Target, a DUF3168 domain-containing protein from Paenibacillaceae: MNKVISLRIALRTLLGAVHSRVFYEIAPEDAEYPLGSFLLSNSYDDGTMENFVLEVDGWDSPEDGDTTALETLMDAFDKAIHKQVIRTNGMAFIIYRENRLPLDDPDKRLRGRRIIYQVRTFGGG

Starting binder: MSKIKEAFVIKNKKDEVVAYLIIFEDGGANLVPITDLDEELAEFVLEYFGDKASVPEKEAEEVIEKLKKLGLSVEPTSVEEVKKKFGLN

Backbone model:
């Protein structure tokens, strides 16, 4: 099984234990808020080892602008994956939070949050 | 955060826990492995769930049937057990 696919399944599993509405990359148009999404990319390659950037996004549309539910969701996602070690296919992936930032949307009712993680790979054969 | 309504423990033939099936109160069902991803189980998760963490709750019986065909046992378990396992409140 491809290393990226295996890691994606593991991440979906960890995030999905926190919240039922979690999607890879793009949430369906009819998905209910709050929701989460995640994207795995190859941002840093030092010529011998592939390391990934993981973006975990949360979105909510609170009627009164109260982001408490979204912040709680983002904290729960972070607890599930920050400093997590994932072992699959004889490899280990270690995940560390790099930063957190808000996301903007033209629809001012939407509130977005992103946490960016570095994913380092070890082992494998 | 979704609240857990119901849960099932998934065990292999050695009676070892390998996964939980979590039914959320908002109507989602998610299969959550807790060991290294078995190739057969990982392929099932990929094919059945695709890009989503959960499927509609009404599909939970089909998920259970397919898990049993893979040789796994599926038994009800407490929501409290699942919360402790995953550090949830």
């Amino acid at each position: 099984m491809n290393k990226v696919i295996s890691l994606r399944i593991a991440l979906r599993t960890l995030l999905g234990a926190v919240h039922s509405r979690v999607f890879y990359e793009i949430a369906p148009e009819d998905a209910e808020y709050p929701l989460g999404s995640f994207l795995l990319s190859n941002s840093y390659d030092d010529g011998t080892m592939e390391n990934f950037v993981l973006e975990v996004d949360g979105w909510d549309s609170p009627e009164d602008g109260d982001t408490t539910a979204l912040e709680t969701l983002m904290d729960a996602f972070d607890k599930a994956i920050h400093k997590q070690v994932i072992r699959t296919n004889g490899m280990a992936f270690i995940i560390y939070r790099e930063n957190r930032l808000p996301l903007d949307d033209p629809d001012k009712r939407l509130r977005g949050r992103r946490i960016i993680y570095q994913v380092r790979t070890f082992g494998g054969g | 955060m979704s609240k857990i309504k119901e849960a099932f423990v998934i065990k292999n033939k050695k009676d070892e826990v390998v996964a939980y099936l979590i039914i959320f109160e908002d109507g989602g069902a998610n299969l959550v492995p807790i060991t290294d991803l078995d190739e057969e189980l990982a392929e099932f998760v990929l094919e059945y769930f695709g890009d989503k963490a959960s499927v509609p709750e009404k599909e939970a019986e089909e998920v259970i049937e397919k898990l049993k065909k893979l040789g796994l046992s599926v038994e009800p378990t407490s929501v409290e057990e699942v919360k402790k396992k995953f550090g949830l409140n």

All structures and binding effects here are predicted; none are measured.

## Design 1

M to Q at position 1, where the binder's N-terminal methionine rests against target A76. The variant's predicted grip tightens, and it becomes the reference. Q1 lies against target V18 instead, and binder S2 gains a backbone hydrogen bond to V18. The terminus may simply sit better in this arrangement.

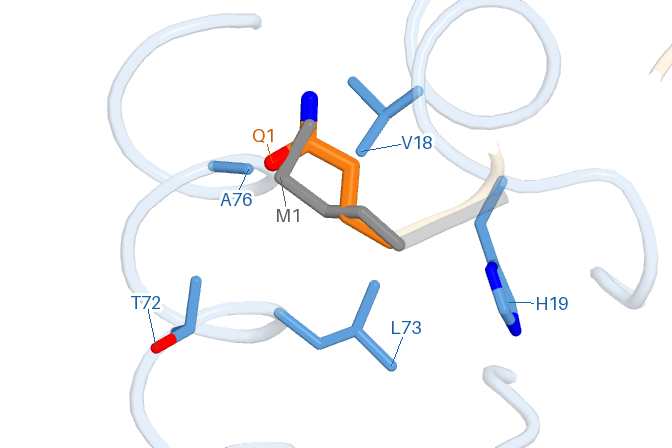
M to Q at position 1 near target V18 and A76, with the old side chain gray, the new one orange and target residues blue. These views use one predicted model apiece and draw its polar contacts as dashes; a bond that most other predictions lack is treated as absent in the text.

## Design 2

D to N at position 51. This loop aspartate forms a salt bridge with target R8, and both touches and pairs backbones with target Y24. With N51, the binder is predicted to outbind the reference, and replaces it. The salt bridge goes and the pairing stays, while the side chain now hydrogen-bonds to the backbone of target Y24 and I26. An amide can donate to backbone carbonyls, as a carboxylate cannot, which probably outweighs the lost charge.

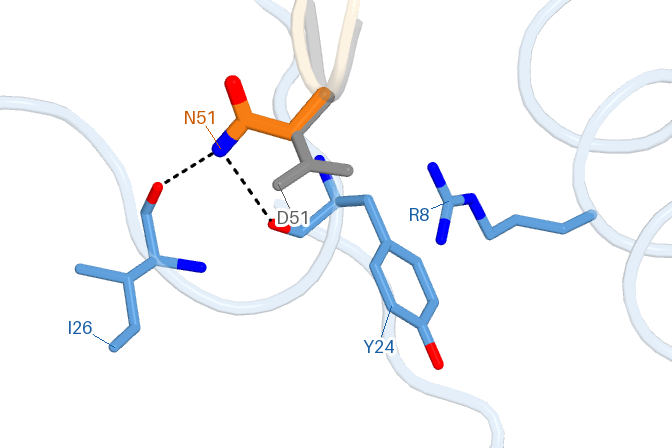
D to N at position 51, with target R8, Y24 and I26.

## Design 3

N to K at position 51, replacing the amide that bonds to target Y24 and I26. Predicted binding: sharply reduced, so N51 stays. No reliable bound arrangement emerges. Lysine is probably too long to reproduce those bonds, and its charge may be unwelcome near target R8.

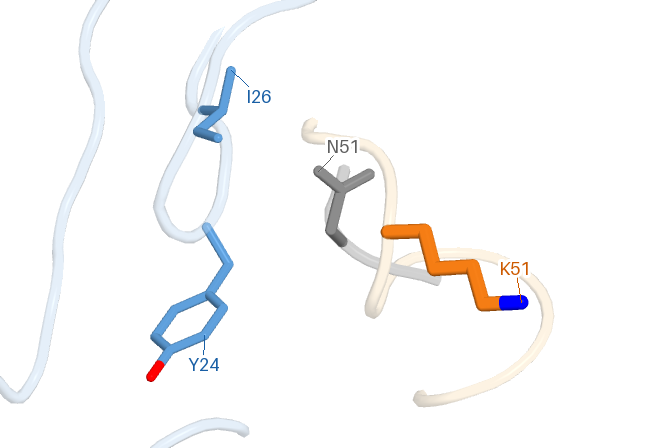
N to K at position 51, with target Y24 and I26.

## Design 4

F to P at position 86, in the binder's third helix, where the ring leans on target A17. The modelled complex forms far less readily, and F86 stays. Proline makes no consistent contact, and binder I22, L37 and L88 lose touch with target A17, I9 and V18, respectively. Losing a large ring and distorting the helix could both explain such widespread loosening.

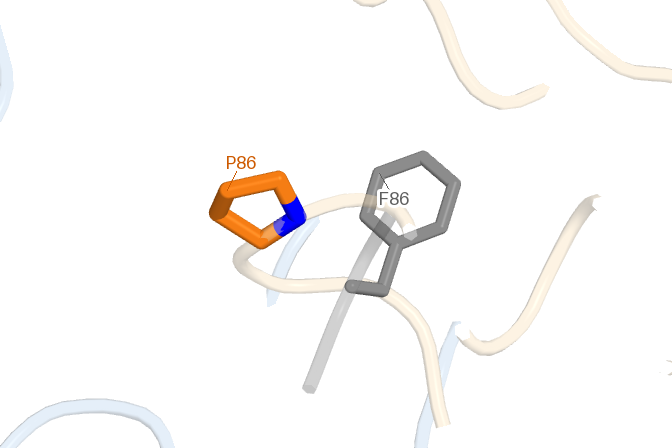
F to P at position 86, with the old binder laid onto the new pose and no target residue close enough to draw.

## Design 5

V to L at position 32 and T to L at position 35. V32, on the third strand, touches target T13; T35, in the following loop, has no lasting contact. Engineered into the reference, the pair tightens predicted binding, and both are carried forward.

L32 spans target T13, G16 and A17. L35 lies against target A10, T13, L14 and I86, and its backbone hydrogen-bonds to T88. Nearby, binder P33 trades packing for a backbone hydrogen bond to target T13, and F86 reaches that residue too. Fuller nonpolar coverage of the target helix is a plausible cause, though neither mutation can be credited alone.

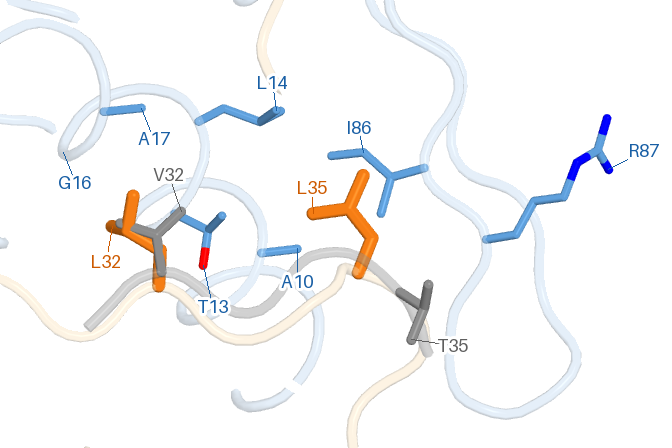
V to L at position 32 and T to L at position 35, with target A10, T13, L14, G16, A17 and I86.

## Design 6

L to I at position 32, where leucine covers target T13, G16 and A17. Evaluated against the reference, this binder is predicted to bind more weakly, and L32 stays. I32 misses A17, and binder F86 loses target T13. Like valine, isoleucine branches close to the backbone, a shape that seems to fit this shallow surface less well.

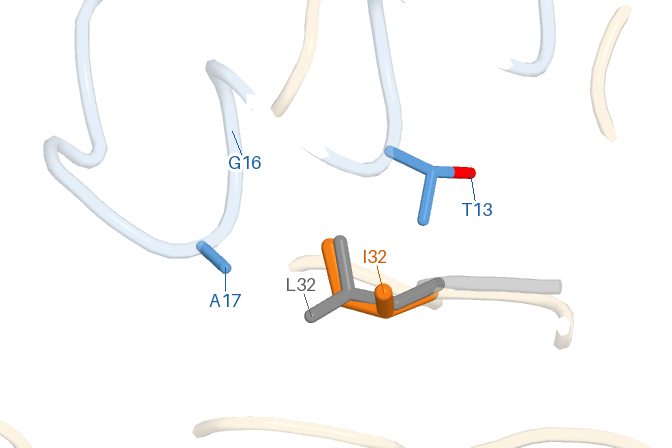
L to I at position 32, with target T13, G16 and A17.

## Design 7

L to M at position 46, in the binder's first helix, against target I9. The predicted grip neither tightens nor loosens, and the reference stands. Methionine keeps the contact, suggesting that either flexible nonpolar chain serves.

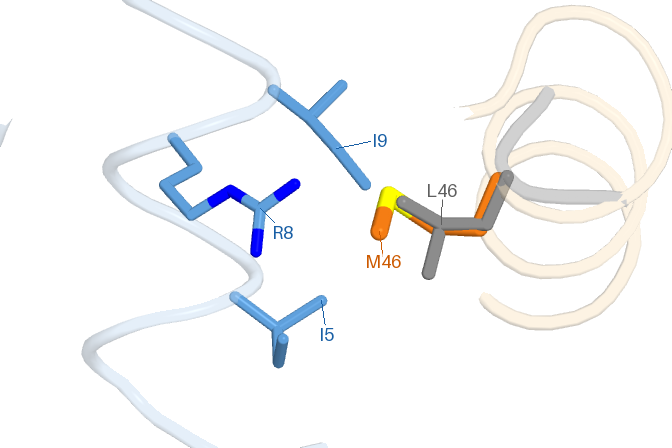
L to M at position 46, with target I5, R8 and I9.

## Design 8

L to F at position 35, where leucine meets target A10, T13, L14, I86 and T88. With F35, the binder is expected to match the reference, which is kept. The ring retains A10, L14 and I86 but loses T13 and the bond to T88. Extra bulk apparently fits without helping.

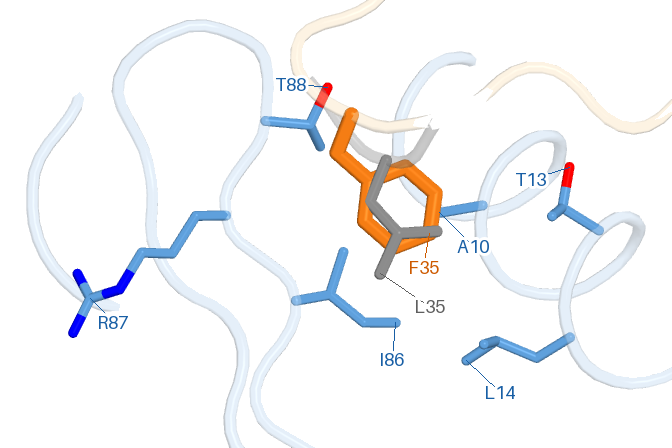
L to F at position 35, with target A10, T13, L14, I86 and T88.

## Design 9

D to E at position 26 and A to L at position 53. D26 hydrogen-bonds to target S20 and forms a salt bridge with R21. A53 touches target V22, and its backbone bonds to V22 and R12. Predicted binding: reduced, and neither mutation is kept.

E26 preserves the aspartate's interactions. L53 touches more of the target, including F23 and F38, but loses the backbone pairing with V22. Binder N51's side-chain bonds and the N30 bond to target R12 also go. The leucine may wedge the loop away, although its effect is not isolated.

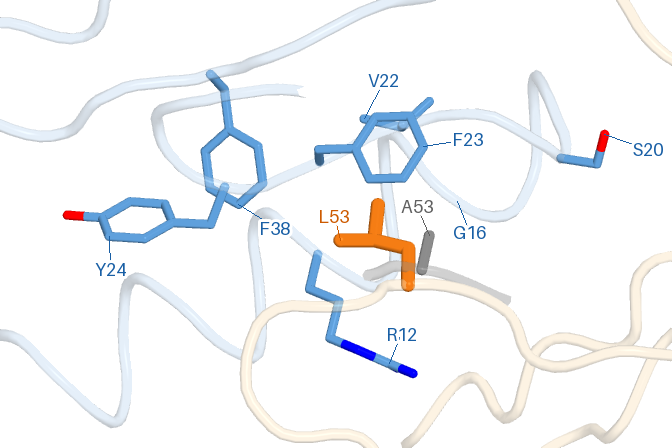
A to L at position 53, with target R12, V22, F23 and F38.

## Design 10

K to Y at position 52 and A to H at position 53. Both backbones bond to target R12; K52 also lies on target F23, and A53 pairs with V22. The modelled complex forms less readily, so the reference holds. Y52 keeps only its R12 bond, H53 touches only F23, and binder N51 again loses its side-chain bonds. Crowding at position 53 would explain both this design and the previous one, but tyrosine may contribute.

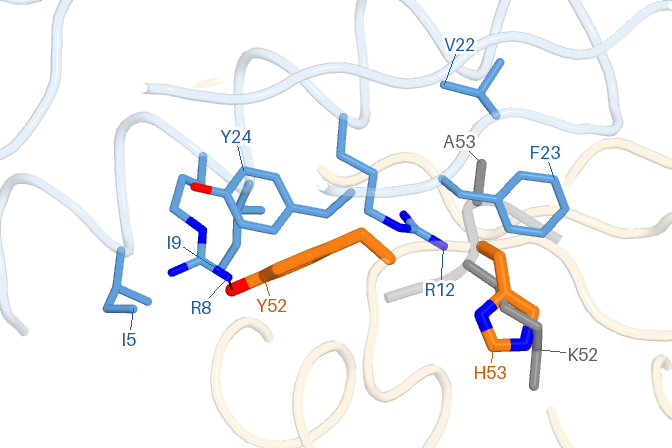
K to Y at position 52 and A to H at position 53, with target R12, V22 and F23.

## Design 11

D to Y at position 36, a loop residue that grazes target R87, T88 and N89. Introduced into the reference, the mutation preserves predicted binding and is not adopted. Tyrosine finds no stable partner, so this position seems peripheral.

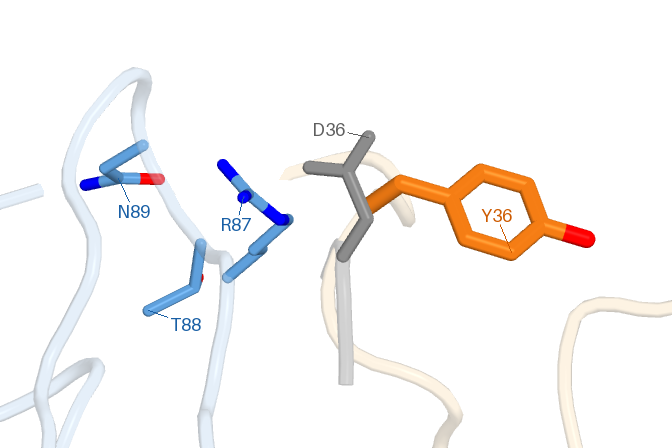
D to Y at position 36, with target R87, T88 and N89.

## Design 12

L to I at position 35 and D to S at position 36. L35 bridges the target helix and strand residue I86; D36 only brushes the target. This binder is predicted to bind as strongly as the reference, which remains. I35 touches just target I86 and T88, S36 stays marginal, and binder N30 loses its bond to target R12. Those lost contacts appear dispensable here.

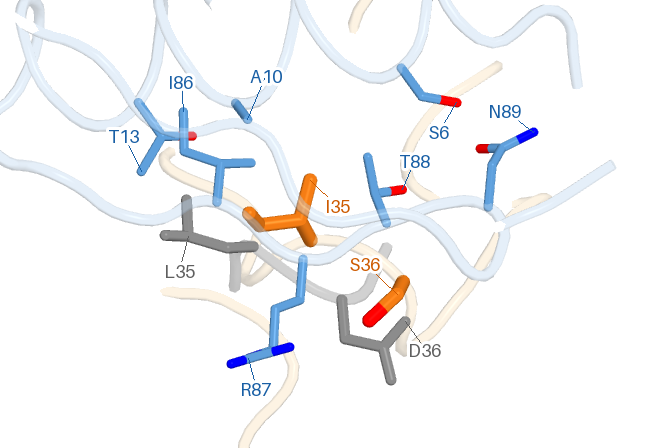
L to I at position 35 and D to S at position 36, with target I86, R87 and T88.

## Design 13

Q to M at position 1, restoring the original residue where glutamine touches target V18. The predicted grip is essentially unchanged, and Q1 stays. Methionine returns to target A76. Glutamine's earlier advantage does not show in this background, and the contacts do not say why.

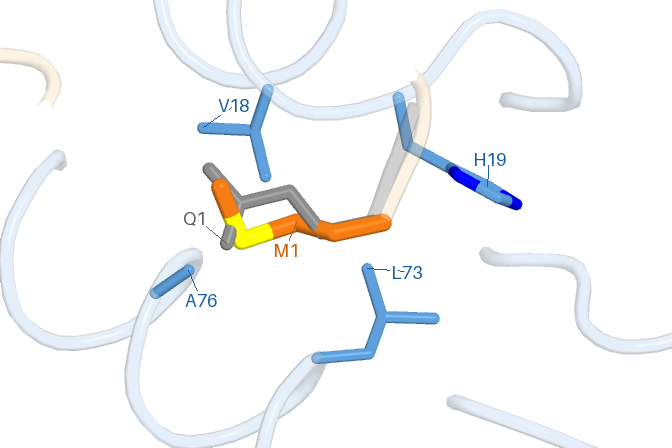
Q to M at position 1, with target V18 and A76.

## Design 14

N to E at position 30 and F to L at position 86. N30 hydrogen-bonds to target R12 and the G16 backbone; F86 covers target T13 and A17. With both in place, the binder is predicted to fall far short of the reference, and both are dropped. No dependable pose is found. Glutamate cannot donate a hydrogen bond to a backbone carbonyl, and leucine fills less space than the ring; either or both could be responsible.

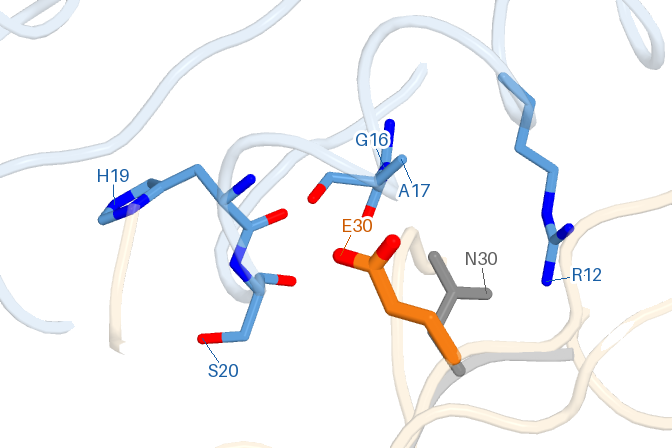
N to E at position 30, with the variant laid onto the earlier design's pose beside target R12 and G16.

## Design 15

F to Y at position 49, whose ring extends from the first helix onto target R12. Predicted binding: unchanged, and F49 stays. Tyrosine makes the same contact, with no evident use for its hydroxyl. Binder N30 again loses its R12 bond at no apparent cost.

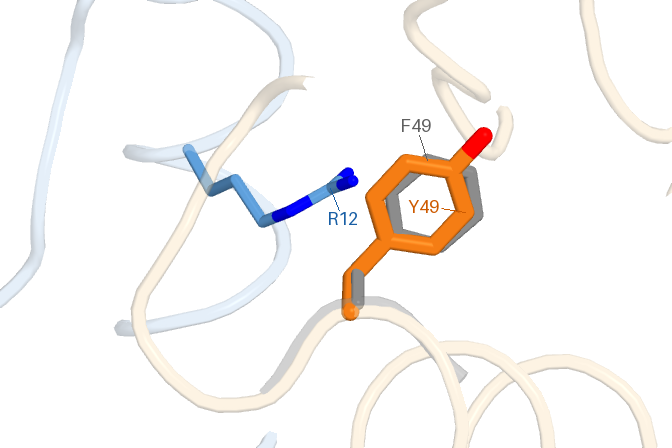
F to Y at position 49, with target R12.

## Design 16

L to M at position 35, where leucine nestles among target A10, T13, L14 and I86. The modelled complex forms as readily as before, and L35 stays. Methionine merely skims target R87, so leucine's packing here may count for less than its extent suggests.

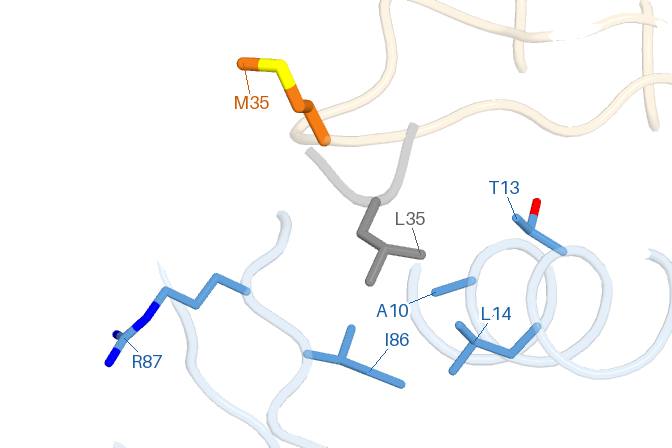
L to M at position 35, with target A10, T13, L14, I86 and R87.

## What the predictions favor

The best binder is design 5, carrying Q1, L32, L35 and N51, with predicted binding far stronger than the start: QSKIKEAFVIKNKKDEVVAYLIIFEDGGANLLPILDLDEELAEFVLEYFGNKASVPEKEAEEVIEKLKKLGLSVEPTSVEEVKKKFGLN

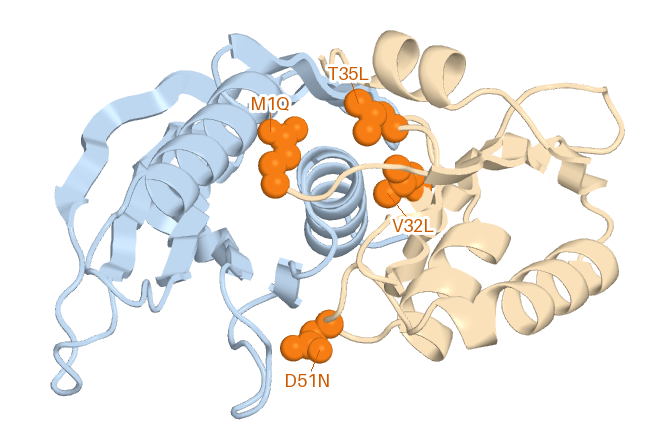
The final complex, with the target pale blue, the binder pale orange and the changed side chains as orange spheres.

The predictions favor nonpolar coverage of the target helix at T13, G16 and A17. Leucine suits binder position 32 better than isoleucine, and F86 is worth keeping, since both designs that replace it fall steeply, one alongside a mutation of N30.

Along target V22 to I26, they favor a close-fitting loop that bonds to the backbone: a short neutral amide at binder position 51 and, probably, a small residue at 53. Binder S2, D26 and N30 supply further polar contacts, though none is tested alone.

Binder position 35 accepts varied hydrophobic residues, 46 takes leucine or methionine, 49 takes either aromatic tried, and 1 and 36 are permissive in the final background. The changes to avoid are lysine at 51, proline at 86 and, less certainly, bulk at 53.